# Fitting a minibinder to an AsnC family regulator

The starting design is an 86-residue minibinder with two main points of attachment. Its first strand pairs with a strand of the target, while its first helix rests against a target helix. The target is an AsnC family transcriptional regulator from Actinomycetota, possibly just one domain of it.

Target sequence: MITGYRATVDLRALNRPVQALLAVRIRPPSREVIEGFKTYLMTLPEVLSVYVVAGSDDFLVHVAVPDVDRLHAFLMDRFSGRREVVDFRSSIIYQHVAGEAIAPLE

Starting binder: MSELIPRVFAMGARLLERRPADVPATLEERGRRDDDGTVTITITFTYGGRVVASVTASSADSPELLRRRVRAALRELRAFARELAQ

All structures and binding effects here are computed rather than measured, and they may be mistaken. Each design is built from, and compared with, the best one so far, called the reference. In the text, residues numbered 68 and above belong to the target, and lower numbers to the binder.

## The paired strands

What does R30Y+R32S do to the binder's first strand? Arg30 forms a salt bridge with the target's Asp87 and lies against Arg89, while Arg32 only grazes Val86 and Asp87. The design comes out behind in the prediction, with no reliable docked position. Removing both positive charges near Asp87 may be responsible.

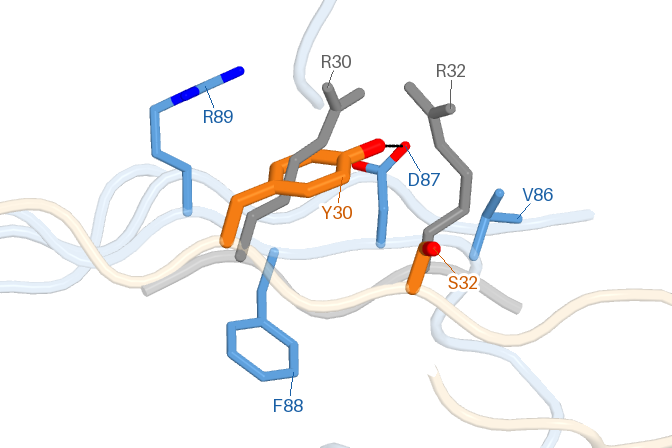
R30Y+R32S beside target Asp87 and Arg89, with old side chains gray, new ones orange and target residues blue. These views use one predicted model apiece and draw its polar contacts as dashes; a bond that most other predictions lack is treated as absent in the text.

Can lysines stand in for the same two arginines, as R30K+R32K? This design also falls behind. Lys30 still meets Arg89 but makes no salt bridge, which suggests that reaching Asp87 takes arginine's length and shape as well as its charge.

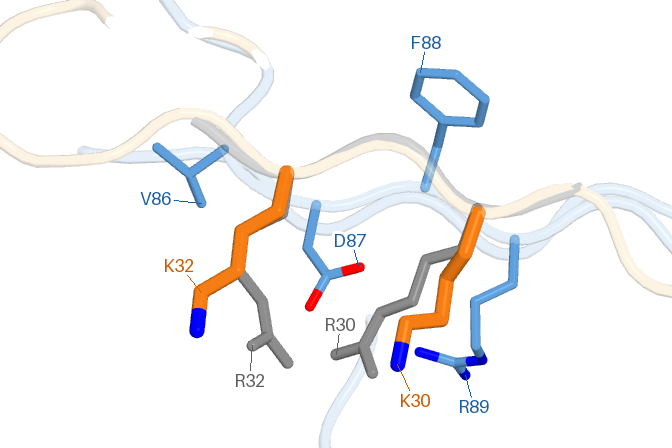
R30K+R32K beside target Val86, Asp87 and Arg89.

How about A25Y+E29P? Ala25 brushes Tyr94, while Glu29 hydrogen-bonds to His72, touches Leu75 and pairs its backbone with Ser90. The prediction puts this behind, and no convincing complex emerges. Proline has no backbone NH to donate, so it probably disrupts strand pairing, though Tyr25 may share the blame.

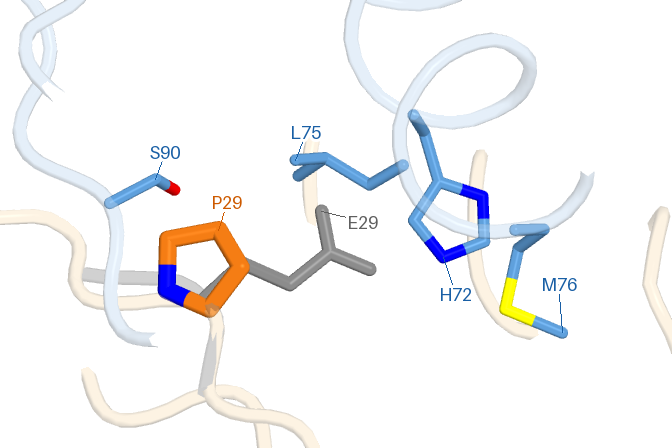
E29P with target His72, Leu75, Met76 and Ser90.

## The first helix and its neighboring strand

What happens with P6L, where the helix's proline rests on the target's His72? The design comes out ahead in the prediction and becomes the reference. Leu6 reaches both Asp69 and His72, and His72 gains hydrogen bonds from Ser2 and packing from Phe9. Leucine likely offers more surface and a more regular helix.

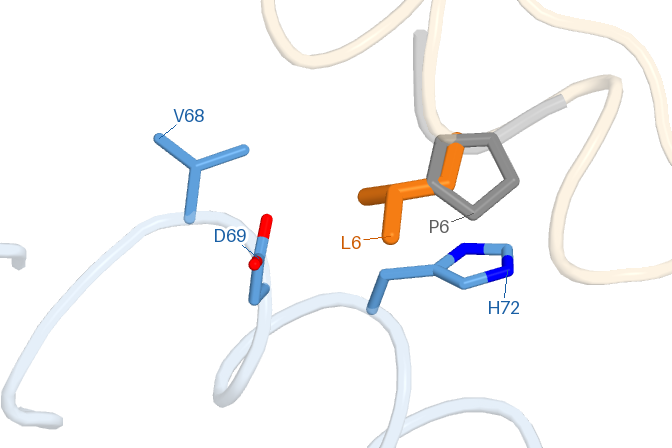
P6L with target Val68, Asp69 and His72.

Is there room for A13S+E28Y? Ala13 in the helix touches Val68, and Glu28 in the strand lies along Arg89. This one lands far behind. Ser13 keeps its contact, Tyr28 merely skims Ser90, and Leu16 loses Ile92. Serine may weaken the helix, or the ring may suit the strand poorly.

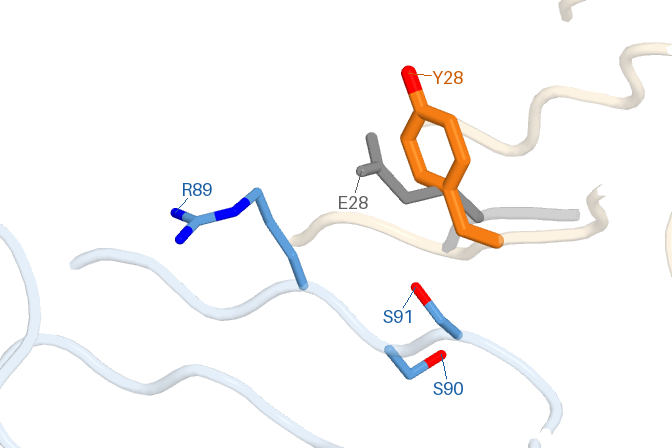
E28Y with target Arg89, Ser90 and Ser91.

What of L16M+L27I, which changes two leucines that pack on the target's Ile92? Leu27 also pairs with that residue's backbone. The result is behind the reference. Ile27 keeps the packing without the backbone bond, and Met16 only brushes Tyr94, so the pair seems to fit around Ile92 less well.

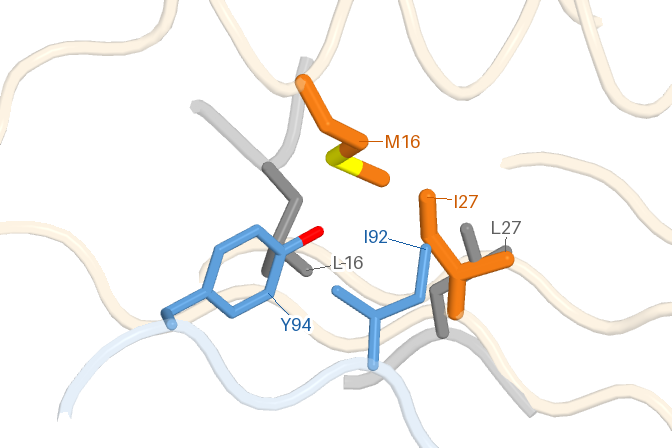
L27I+L16M with target Ile92 and Tyr94.

Where does A13W+R19I lead? Ala13 sits on Val68, and Arg19, in a loop, packs on and hydrogen-bonds to Tyr94. The prediction is about level, and the reference stays. Trp13 spans Val68 and Ile92, but Phe9 loses Ile92 and Ile19 has no lasting contact. Gains and losses may cancel.

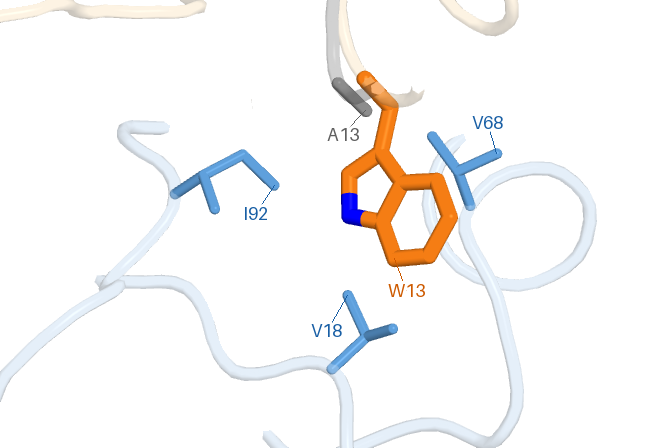
A13W with target Val68 and Ile92.

How does A10R+E29L fare? Ala10 in the helix scarcely reaches Val68, while Glu29 in the strand bonds to His72 and touches Leu75. The pair comes out ahead, and both edits carry forward. Arg10 forms a salt bridge with Asp69. Leu29 nestles against Leu75, Met76 and Phe88 and preserves the pairing with Ser90. Either gain could outweigh the lost hydrogen bonds from positions 2 and 29 to His72: one matches a charge, and the other puts a nonpolar side chain among nonpolar neighbors.

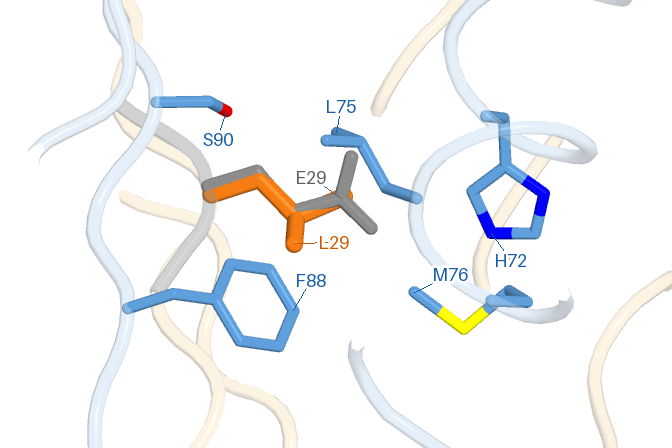
E29L with target His72, Leu75, Met76, Phe88 and Ser90.

## Along the target's strand

What does E28V change, given that Glu28 lies against Arg89? The prediction hardly moves, so the reference stands. Val28 makes only glancing contacts, and Leu29 loses one of its hydrogen bonds to Ser90. Glutamate appears dispensable here.

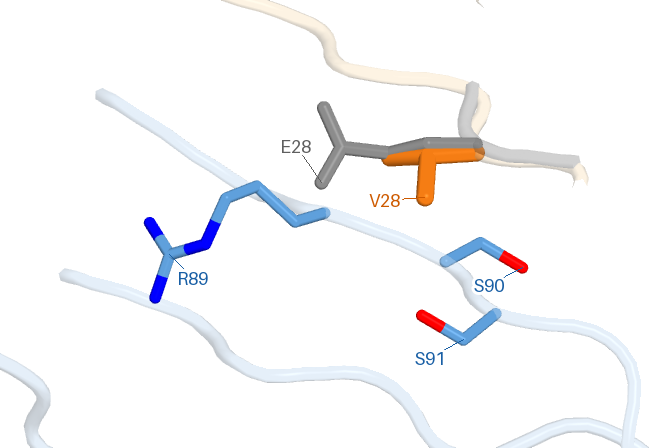
E28V with target Arg89, Ser90 and Ser91.

And F9S+R33W? Phe9 covers Val68, Leu71 and His72 on the target's helix. Arg33 hydrogen-bonds to the loop backbone at Ser80 and Arg82 and packs on Arg83. This design drops far behind. Ser9 offers only a hydrogen bond to His72, Trp33 trades the loop bonds for packing on Phe79, Ser80, Val85 and Phe88, and Arg30 loses its salt bridge. The new packing apparently cannot make up for these losses.

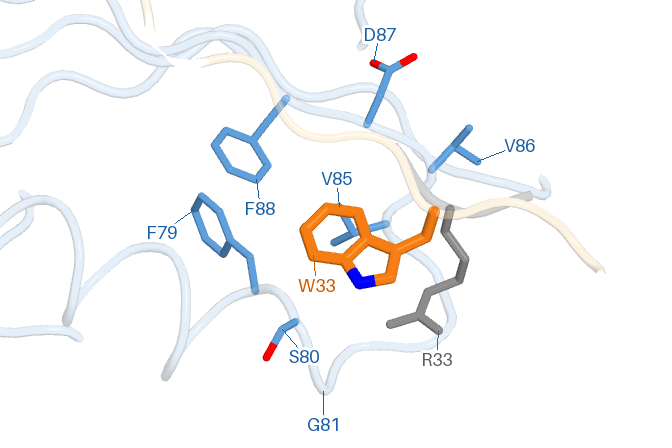
R33W with target Phe79, Ser80, Val85 and Phe88.

Does L27W suit a position where leucine now only skims Ser90, Ser91 and Ile92? The prediction places it far behind. Trp27 does pack on Ile92, while Leu29 gives up a hydrogen bond to Ser90. That bond was lost harmlessly with E28V, so the contacts leave this drop unexplained.

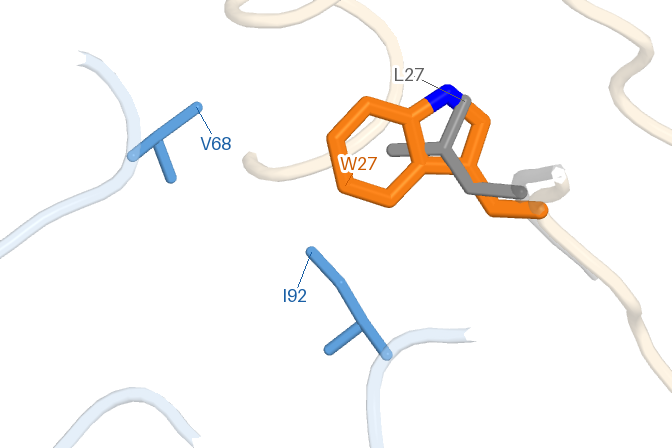
L27W with target Val68 and Ile92.

What if G31N adds a side chain where glycine pairs its backbone with Phe88? It comes out behind. Asn31 keeps the pairing, touches Phe88 and hydrogen-bonds to Ser80, but Arg33 slips off Arg83. Glycine may leave room that lets the strand settle.

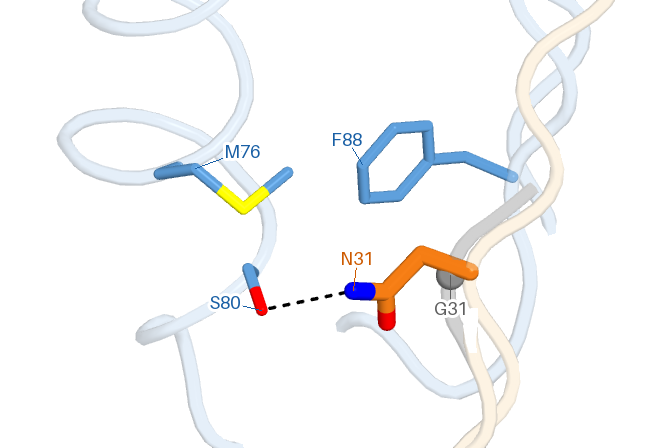
G31N with target Met76, Ser80 and Phe88.

How do L27N+E28W work together? Leu27 lightly touches Ser90 through Ile92, and Glu28 rests on Arg89. They finish far behind the reference. Neither new side chain makes more than a faint contact. Both designs with an aromatic at 28 fare badly, though each carries another edit.

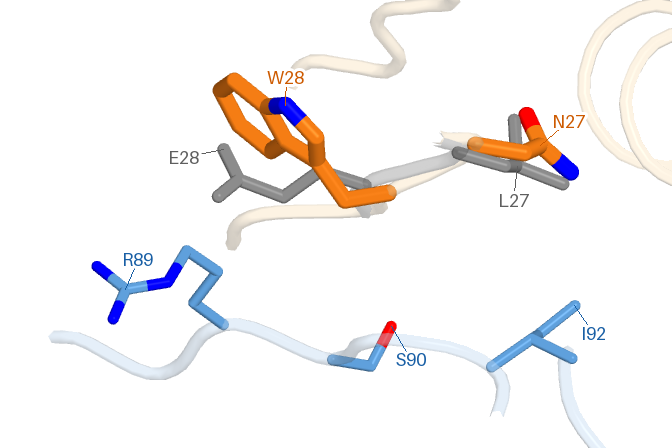
E28W+L27N with target Arg89, Ser90 and Ile92.

## Around His72 and the edges of the interface

What comes of I5L+F9Y in the helix? Ile5 grazes the target's His72, and Phe9 covers Val68, Leu71 and His72. The design moves ahead in the prediction and is the new reference. Both positions keep the same partners, and Leu29 loses Met76, so the contacts do not account for the gain. Leucine's preference for helices or tyrosine's hydroxyl could contribute.

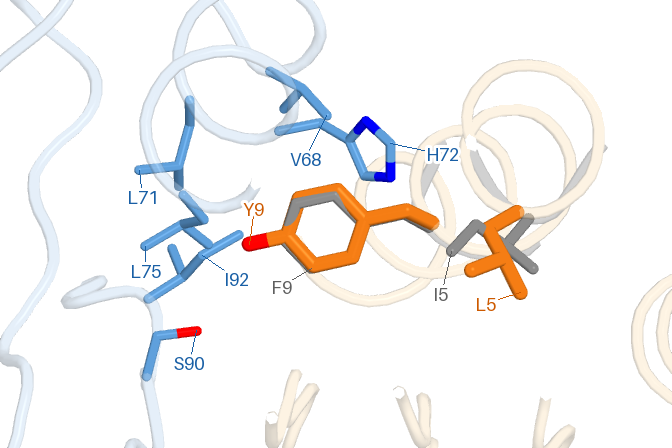
F9Y+I5L with target Val68, Leu71 and His72.

What about R32W+V39Y? Arg32 brushes Val86 and Asp87, and Val39, on the second strand, just reaches Ser80. The prediction has this behind. Trp32 packs on Asp87 and Tyr39 on Ser80, but Arg33 loses its bond to Arg82's backbone. The rings may crowd its approach to the loop.

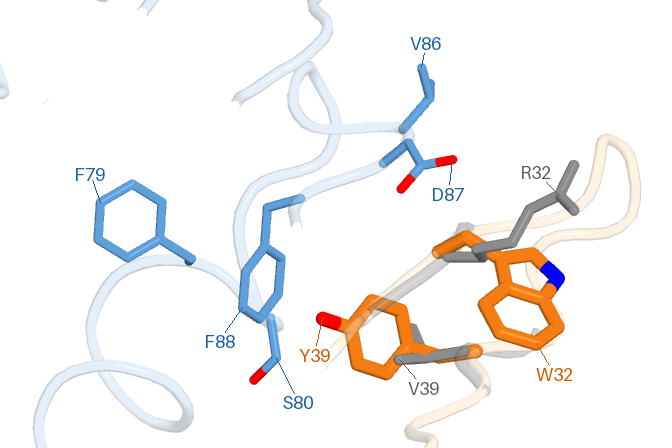
R32W+V39Y with target Ser80, Val86 and Asp87.

How does L5F+Y9F compare? Leu5 skims His72, while Tyr9 lies on Val68, Leu71 and His72. It comes out behind, although both positions keep their partners and Leu29 regains Met76. This fits a preference for tyrosine at 9, but position 5 changes in both comparisons, so the credit is unsettled.

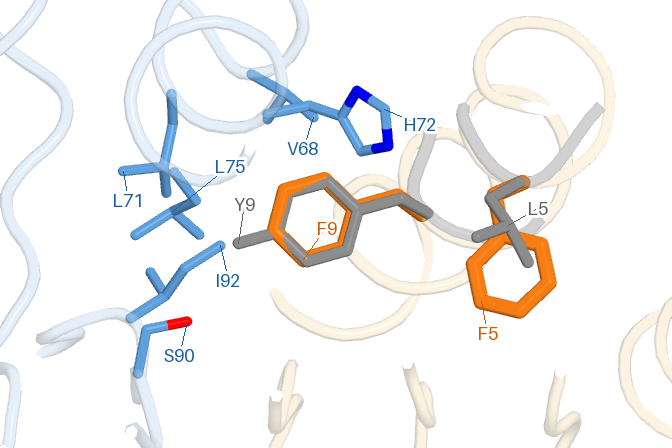
Y9F+L5F with target Val68, Leu71 and His72.

Does R32Q matter, with Arg32 only grazing Val86 and Asp87? The prediction is essentially unchanged, and the edit is not kept. Gln32 touches them just as lightly. This hints that the earlier double edits at 30 and 32 suffered mainly from losing Arg30.

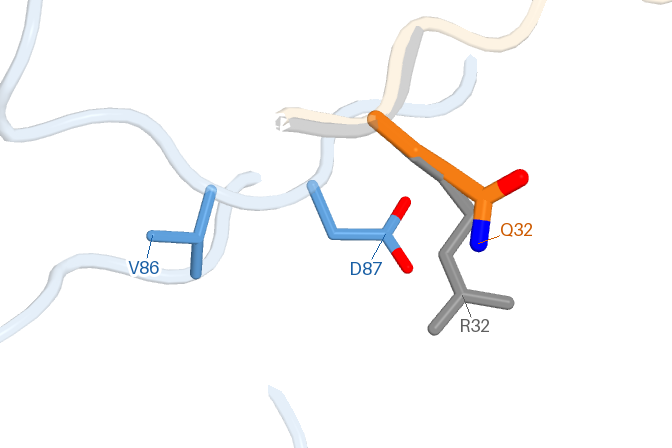
R32Q with target Val86 and Asp87.

What does R19N do in the loop, where Arg19 leans on the target's Tyr94? It comes out about even, leaving the reference in place. Asn19 makes no stable contact, so this outer touch probably contributes little.

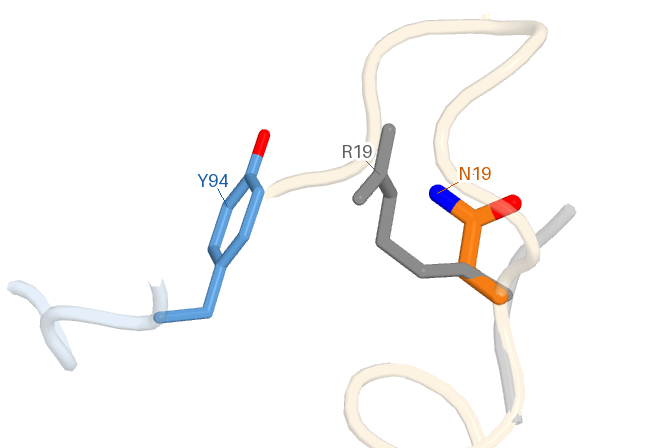
R19N with target Tyr94.

How does R10K+L29V turn out? Arg10 bridges to Asp69, and Leu29 packs on Leu75 and Phe88. The design ends up behind in the prediction. Lys10 retains the salt bridge, whereas Val29 loses Phe88 and one hydrogen bond to Ser90. Valine's shorter reach is the likelier cause, though neither edit is tested alone.

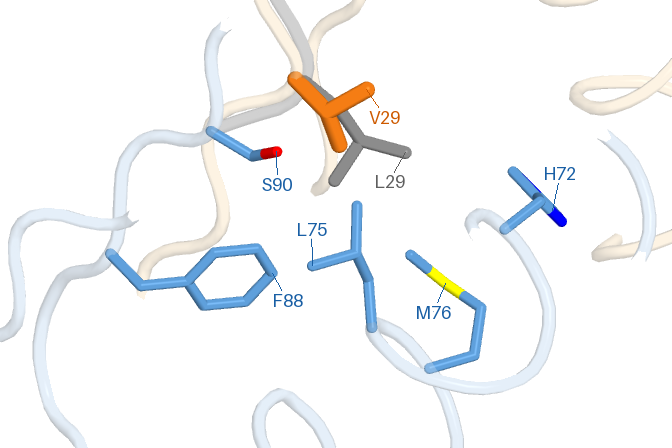
L29V with target Leu75, Phe88 and Ser90.

## The interface as a whole

The best design carries I5L+P6L+F9Y+A10R+E29L. It comes out far ahead of the start in the prediction, with a confidently modelled interface.

Final binder: MSELLLRVYRMGARLLERRPADVPATLELRGRRDDDGTVTITITFTYGGRVVASVTASSADSPELLRRRVRAALRELRAFARELAQ

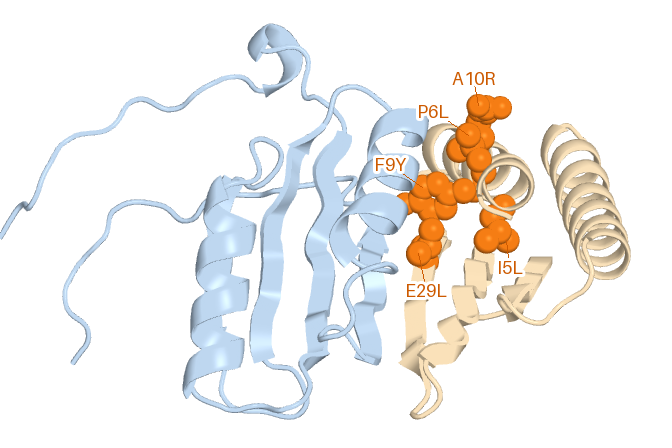
The final complex, with the target pale blue, the binder pale orange and the changed side chains as orange spheres.

Against the target's helix, the predictions favor leucine at binder position 6, the only gain isolated by a single edit. They also favor an aromatic at 9 over Val68, Leu71 and His72, best as tyrosine alongside Leu5, and a positive side chain at 10 facing Asp69. Ala13, Leu16 and Ile41 add nonpolar contacts with Val68, Ile92 and Met76, respectively.

Along the target's strand, they favor backbone pairing from binder positions 29, 31 and 33 to Ser90, Phe88 and Val86. The preferred side chains are leucine at 29 to reach Leu75 and Phe88, arginine at 30 for Asp87, glycine at 31, and arginine at 33 for the loop backbone. Positions 19, 28 and 32 tolerate asparagine, valine and glutamine, respectively.

The predictions argue against tryptophan at 27 and asparagine at 31. With less certainty, since these edits come in pairs, they also discourage proline or valine at 29, serine at 9, and large rings at 28 or near the target's Ser80 loop.